Side-chain swaps in a minibinder for CyaY

The target was the bacterial iron-sulfur cluster assembly protein CyaY.

Target sequence: MTDTEFLDHAEKLLLAVEQGCDRINDTTDADLDAQRSGGMVTITFPNRSQIVINLQKPLHEIWMAAQSGGYHYRLEDGAWKDTKGDGEFFAALTRDASRQSGMPLVFSAS

Starting binder sequence: SAEAEMIRSIVRDNLEEFAEHFGVREEETREIAREIERVADRLLGDPDLDEHEILDKAFFEILRLIRRALQ

This is the structural model for those sequences.
């Protein structure tokens, strides 16, 4: 995968995260604050906790830092898979965002 | 070595990106940069850490220092 191909796929991921936050705010009382700059999105929850998502171009990875820990994802077969085999990015984001917001949330690629 | 210099470059870029994203003042960013250089030196000297582990530890240390500076 070229750097250009990585950046194109990573941008779609970051956009889906931002759009997910907007949809959640439109349909629930979660009150997420999503901030985007370049290759980074930070979600801030009402309890002041954060999830930080950024791209790491030299590694061709997406990194997520949540209260539960740090996670790293590579694009494999059309999905962002944990480099340690522990699942998929949007499932992990759904888990951690739900925990940090205190209510069930759903993030997805689309 | 070339690998060590690549790792230092990534760590510096991450700090610059984070400082801009969170709005950390230039003076505080320079103080954090000095501390992160020492952290990178320590991590690069640890024979038990691979590149990914070094970058991960540095990434979280950058976040910790930035959050402290914003308080």
């Amino acid at each position: 995968m070229t750097d250009t191909e990585f950046l194109d796929h990573a941008e779609k991921l970051l956009l889906a995260v931002e759009q997910g936050c907007d949809r959640i705010n439109d349909t629930t009382d979660a009150d997420l604050d999503a901030q985007r700059s370049g290759g980074m999105v930070t979600i801030t929850f009402p309890n002041r906790s954060q999830i930080v998502i950024n791209l790491q171009k030299p590694l061709h990875e997406i990194w997520m830092a949540a209260q539960s820990g740090g996670y790293h994802y590579r694009l494999e077969d059309g999905a962002w898979k944990d480099t340690k085999g522990d699942g998929e990015f949007f499932a992990a984001l759904t888990r951690d965002a739900s925990r940090q917001s205190g209510m069930p949330l759903v993030f997805s690629a689309s | 070595s070339a690998e060590a210099e690549m790792i230092r470059s990534i760590v510096r870029d991450n700090l610059e990106e984070f400082a801009e994203h969170f709005g950390v003042r230039e003076e505080e960013t320079r103080e954090i940069a000095r501390e992160i250089e020492r952290v990178a030196d320590r991590l690069l000297g640890d024979p038990d850490l691979d590149e990914h582990e070094i970058l991960d530890k540095a990434f979280f240390e950058i976040l910790r220092l930035i959050r402290r500076a914003l308080q």

None of these binders was made or tested; all structures and effects on binding are computed predictions.

The first trial applied H21T+L63Y to the starting binder, the initial baseline. Binder H21 had rested against target Q35, R36, S37, M40 and T42, hydrogen bonding to S37 and T42, while binder L63 grazed target V52 and A65. The pair was predicted to be very harmful, and the binder could not be placed reliably. Threonine was probably too short to replace the histidine, though the bulky tyrosine may have contributed.

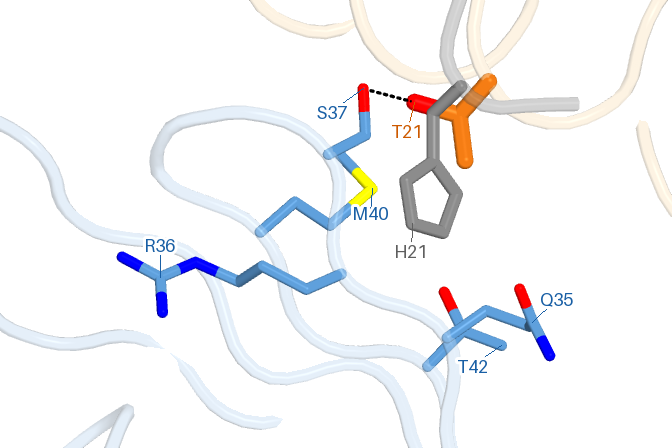
H21T beside target S37, M40 and T42, with the old side chain gray, the new one orange and target residues blue. The close-ups each come from a single predicted structure, whose polar contacts are dashed; some don't hold up in repeat predictions, and the text doesn't count them.

Next came E17R+F22Y+F60V. The old residues had touched, respectively, target M40, T42, and the pair A65 and G70. The modelled interface deteriorated. Binder R17 hydrogen bonded to the backbone of target L55, and binder Y22 to target Q50, but V60 found no lasting partner. Losing the ring at position 60 plausibly outweighed the new bonds.

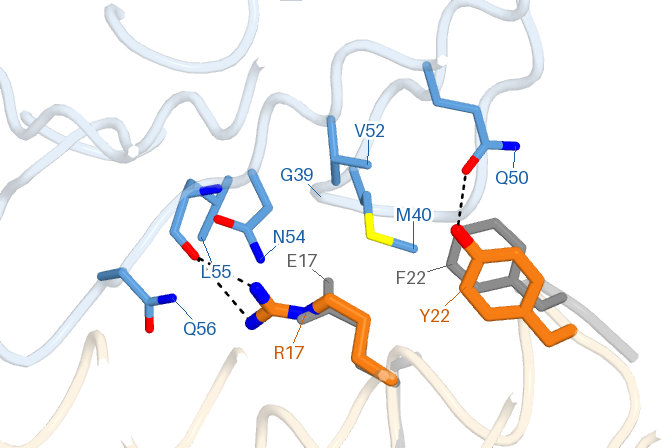
E17R and F22Y near target M40, Q50 and L55.

In F22P+E51I+R67W, binder F22 had leaned on target T42, E51 had brushed target L59, and R67 had hydrogen bonded to target Q50. These swaps were expected to hurt badly. No dependable binding arrangement emerged, perhaps because proline disrupted the first helix or tryptophan could not reproduce the arginine's bond.

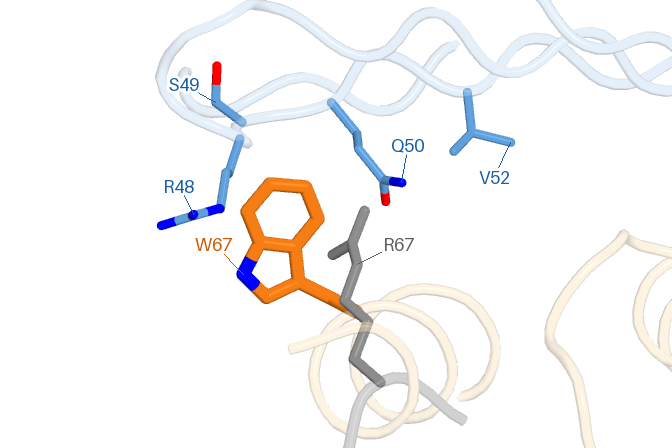
R67W near target R48, Q50 and V52.

Of the binder residues changed in M6L+E17Q+E20R, only E17 had made steady contact, with target M40. The modelled interface improved greatly, and this became the baseline. Binder Q17 kept that contact and added a hydrogen bond to target N54, while L6 skimmed target P58 and R20 stayed free. A neutral amide may suit this partly nonpolar spot better than a carboxylate, although the swap was not tested alone.

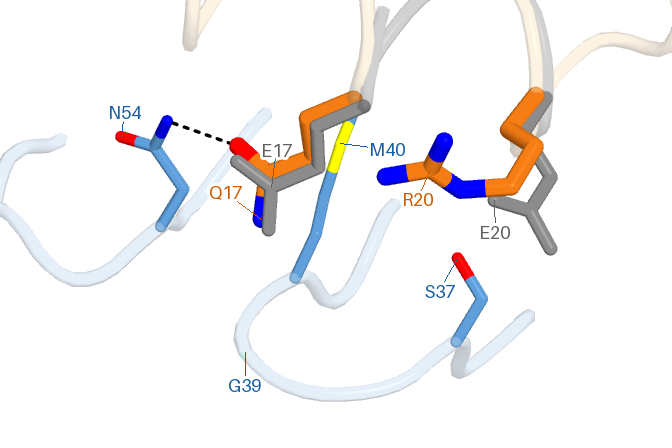
E17Q and E20R with target S37, M40 and N54.

H21Y+E51V+D56H altered the binder histidine bonded to target S37 and T42, the glutamate near target L59, and the aspartate bonded to target H72. The combination was predicted to be severely damaging and left the binder's position uncertain. Larger rings at positions 21 and 56 may have spoiled closely fitted hydrogen bonds.

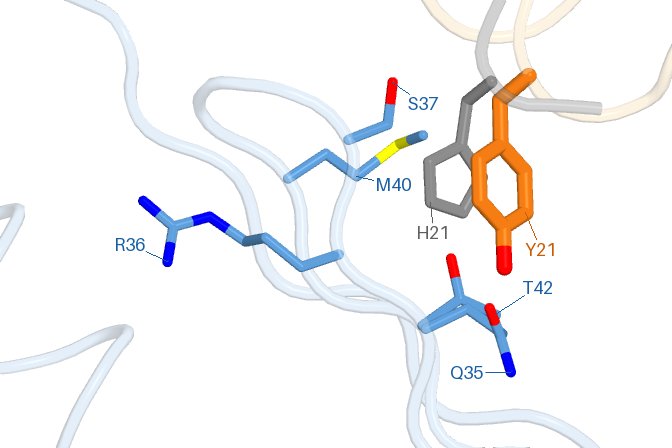
H21Y beside target Q35, S37 and T42.

Before F18K+L55M+F60I, binder F18 had lain against target M40, L55 against target W63, and F60 against target A65, G69 and G70. The modelled interface deteriorated sharply. Binder K18 still met target M40 and M55 reached target L59 as well as W63, but I60 lost its hold. A flat ring probably covers the glycine-rich patch better than a branched chain, and a charge at position 18 may have added to the cost.

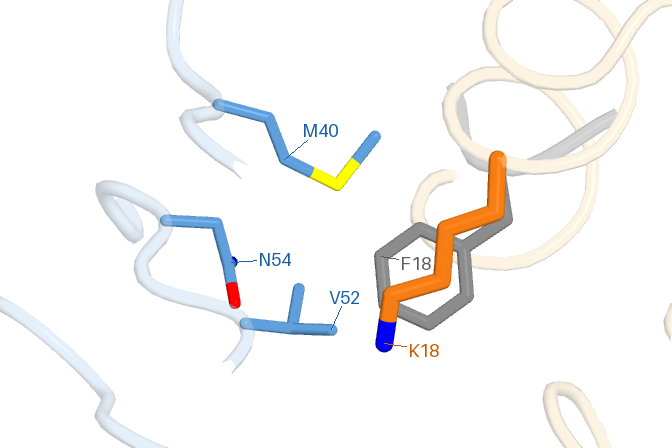
F18K near target M40, V52 and N54.

The seventh trial paired F22Y+L55M. Binder F22 had contacted target M40 and T42, and binder L55 target W63. The pair was predicted to be helpful and was carried into the baseline. Y22 traded its packing for a hydrogen bond to target Q50, while M55 spanned target L59 and W63. Either the hydroxyl or the longer, flexible chain could explain the gain, which suggested that their earlier companions had caused the setbacks.

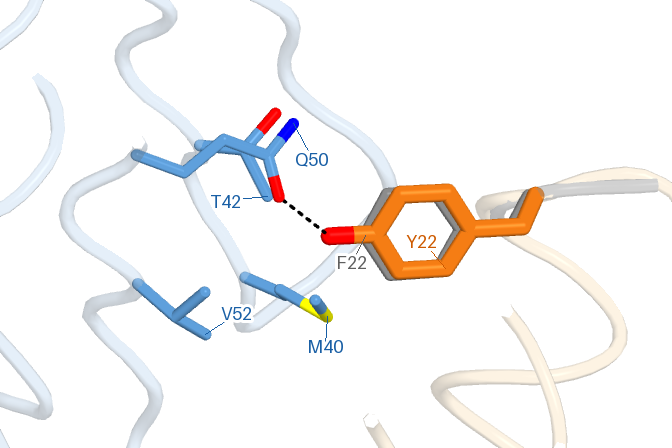
F22Y with target M40, T42 and Q50.

H52R+M55L replaced that methionine and a binder histidine that had hydrogen bonded to target E61 and touched target H72 and T83. It was expected to hurt considerably. Binder R52 formed a salt bridge with target E61 but lay close to the positive target R74, and the leucine did not reach target L59. Repulsion and lost packing may have outweighed the salt bridge.

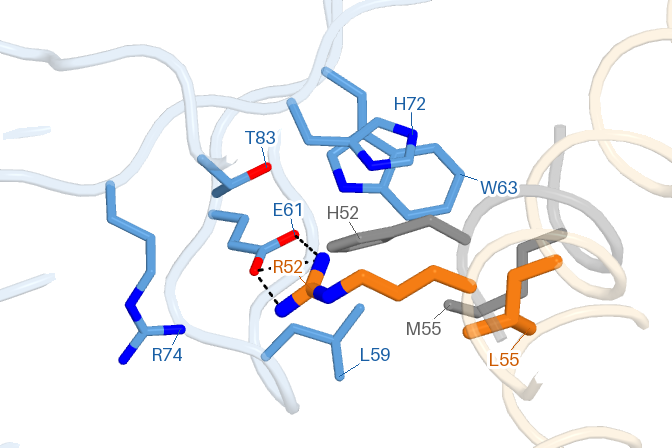
H52R and M55L among target L59, E61, W63 and R74.

H21Q+H52Q exchanged the binder histidines bonded to target S37 and T42 and to target E61, respectively. The prediction was of great harm. Binder Q21 kept the bond to target T42 but not S37, and binder Q52 bonded to target T83 instead of E61. Glutamine apparently mimicked some of histidine's polarity without matching its shape.

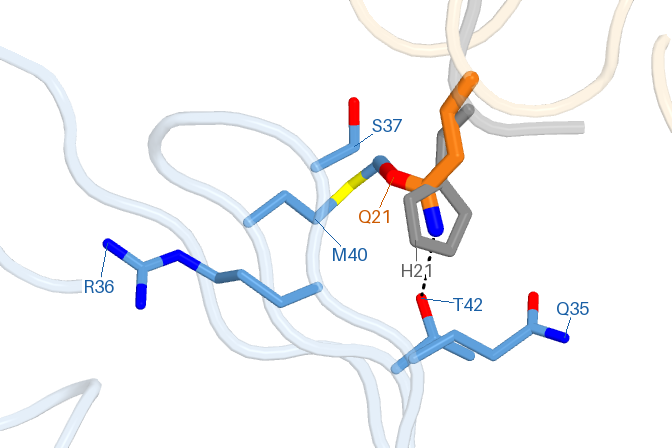
H21Q beside target S37, M40 and T42.

In F18Y+D56N, binder F18 had nestled against target M40 and V52, and D56 had hydrogen bonded to target H72. The modelled interface deteriorated markedly. Y18 gained a bond to target N54 as binder N14 lost its own, and N56 only grazed target G70 and H72. The hydroxyl may have displaced an existing partner, while the amide seemed a poor substitute for aspartate.

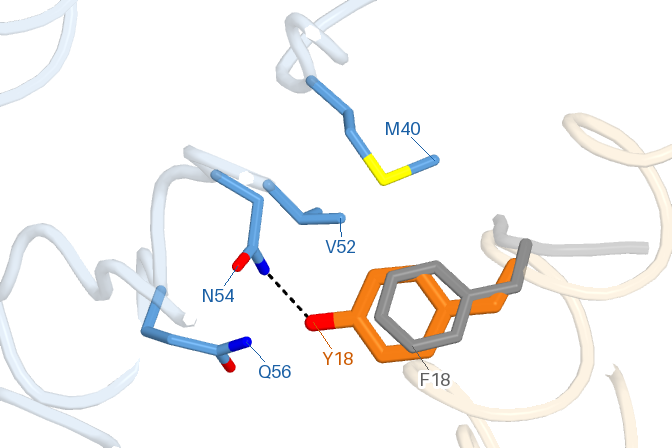
F18Y near target M40, V52 and N54.

Y22F+E31A+M55L followed. Binder Y22 had bonded to target Q50, M55 had covered target L59 and W63, and E31 had no regular target partner. The set was predicted to be highly damaging. F22 returned to target M40 and T42, and the Q50 bond and L59 contact disappeared. Undoing the seventh trial probably explained part of the loss; the contacts revealed no role for binder A31.

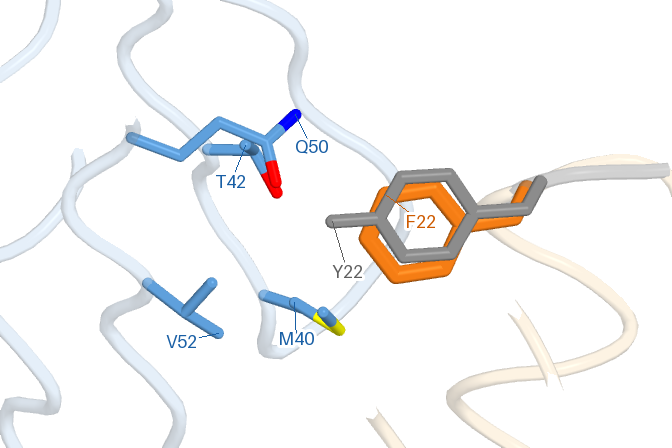
Y22F with target M40, T42 and Q50.

N14S+D56T changed binder residues that had hydrogen bonded to target N54 and Q56 and to target H72, respectively. Together the swaps were expected to hurt greatly. S14 held only target Q56, and although T56 kept its bond, binder H21 and H52 lost theirs to target S37 and E61. Small local changes may have shifted the whole binder.

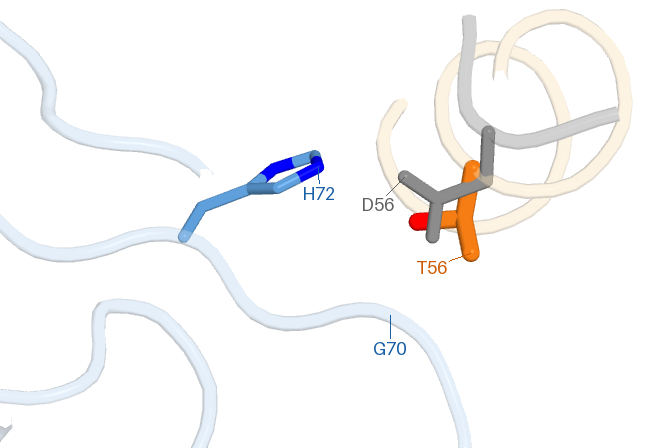
D56T beside target G70 and H72.

H21Q+F60Y+R67L involved the binder histidine at target S37 and T42, the ring over target A65, G69 and G70, and the arginine bonded to target Q50. It was predicted to be very harmful, with no trustworthy placement. Leucine's side chain cannot hydrogen bond and glutamine had fitted position 21 incompletely before, so several losses probably accumulated.

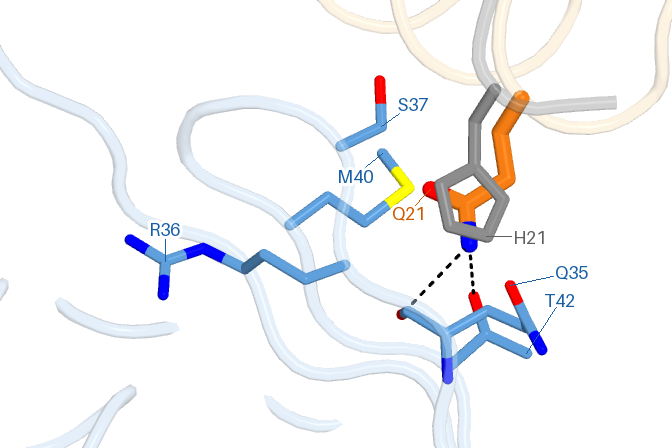
H21Q with target Q35, R36, S37 and T42.

Before Q17F+L63P, binder Q17 had touched target M40 and bonded to target N54, while L63 rested on target V52. The modelled interface deteriorated drastically, leaving the new contacts uncertain. Proline likely distorted the third helix, and phenylalanine could not supply the amide's hydrogen bond.

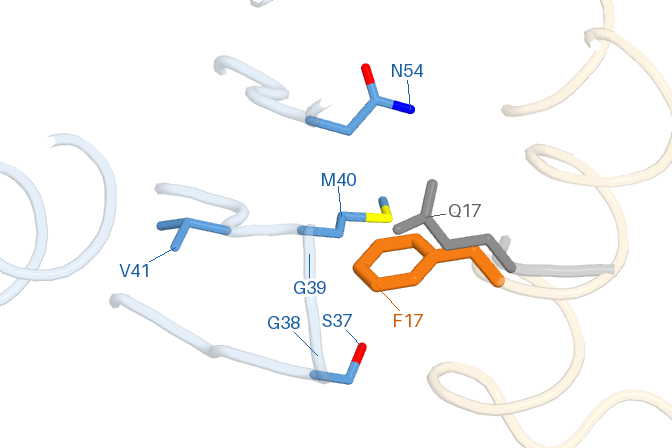
Q17F overlaid on the baseline pose, near target S37, M40 and N54.

N14Q+D56H+R67H swapped the binder's hydrogen-bonding partners of target N54 and Q56, H72, and Q50, in that order. Severe damage was predicted, and no convincing complex resulted. All the replacements were polar, suggesting that length and geometry mattered beyond polarity alone.

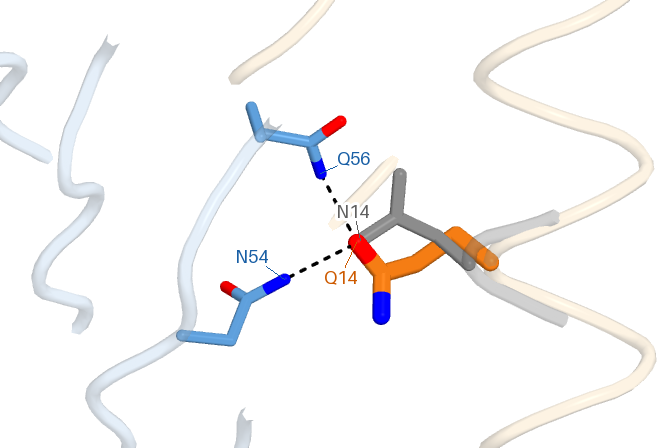
N14Q beside target N54 and Q56.

In E31A+M55L+F59N, binder E31 had lacked steady contact, M55 had touched target L59 and W63, and F59 had lain across target V52, N54, W63 and A65. The set was predicted to be advantageous and became the baseline. Binder N59 hydrogen bonded to target Q56 while staying against W63, and binder L55 met target H72. Binder Q17 switched its bond from target N54 to the S37 backbone. Since the other two swaps had appeared in an unfavorable trial, the asparagine's bond was a plausible source of the gain, though it was never isolated.

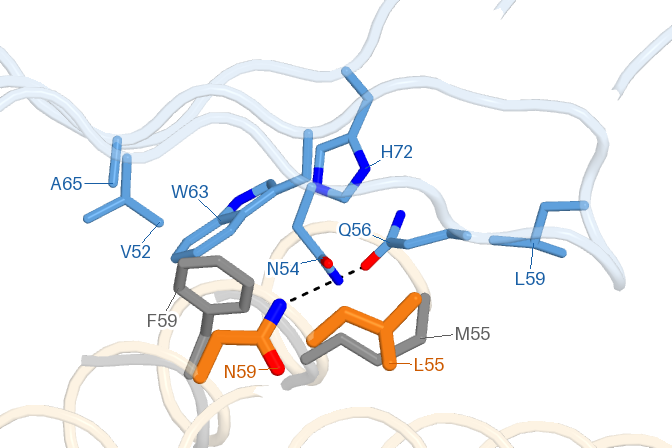
F59N and M55L among target Q56, W63 and H72.

D56V+F60N came next. Binder D56 had hydrogen bonded to target W63 and H72, and F60 had covered target W63, A65, G69 and G70. The pair was expected to hurt severely, and the binder found no well-defined position. Valine offers no side-chain hydrogen bonds and asparagine little nonpolar surface, so both probably mismatched their sites.

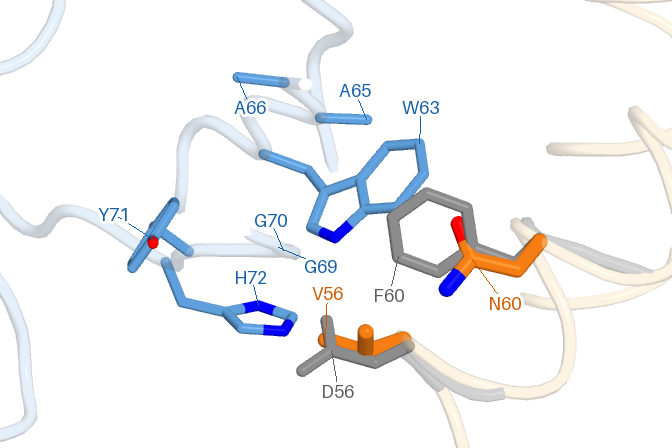
F60N and D56V overlaid on the baseline pose, near target W63, G70 and H72.

N14H+D56W replaced the binder asparagine bonded to target N54 and the aspartate bonded to target W63 and H72. This was predicted to be strongly harmful. The binding arrangement was unresolved, possibly because the larger rings crowded sites suited to compact polar groups.

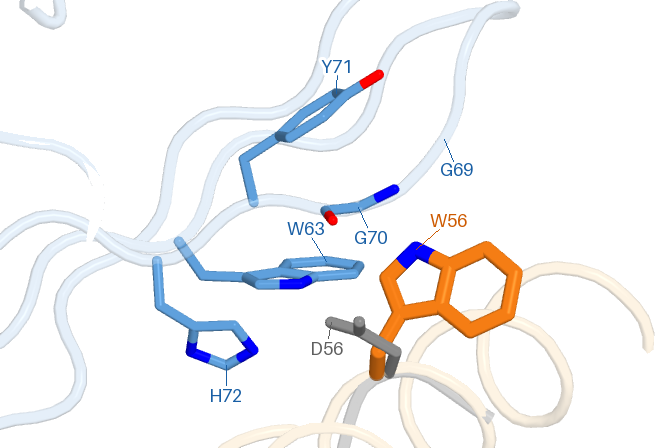
D56W overlaid on the baseline pose, near target W63, G70 and H72.

The best design came from the sixteenth trial and carried M6L+E17Q+E20R+F22Y+E31A+F59N, with binder position 55 back at leucine. Its interface was confidently modelled and predicted to be much better than that of the start.

Final binder sequence: SAEAELIRSIVRDNLEQFARHYGVREEETRAIAREIERVADRLLGDPDLDEHEILDKANFEILRLIRRALQ

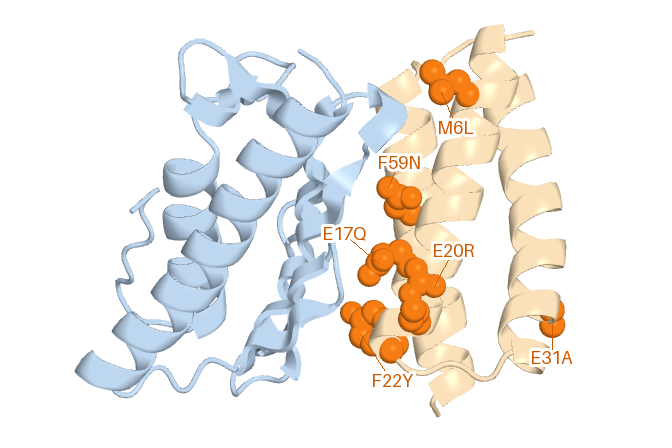
The final complex, with the target pale blue, the binder pale orange and side chains that differ from the start as orange spheres.

Overall, the predictions favored a binder whose first and third helices laid closely fitted polar groups and aromatic rings across the strands of CyaY. On the first helix, they favored histidine at 21 for target S37 and T42, asparagine at 14 for target N54, glutamine at 17 and phenylalanine at 18 around target M40, and tyrosine at 22 for target Q50. Binder I10, never varied, supplied nonpolar contact with target P58 and L59.

On the third helix, they favored histidine at 52 for target E61, aspartate at 56 for target W63 and H72, phenylalanine at 60 over target G69 and G70, and arginine at 67 for target Q50. Asparagine at 59, reaching target Q56, was favored alongside leucine at 55. Because swaps always came in groups, the cautions are inferences: avoid proline within these helices, substitutes for binder H21 or D56, loss of the ring at 60, and positive charge near target R74.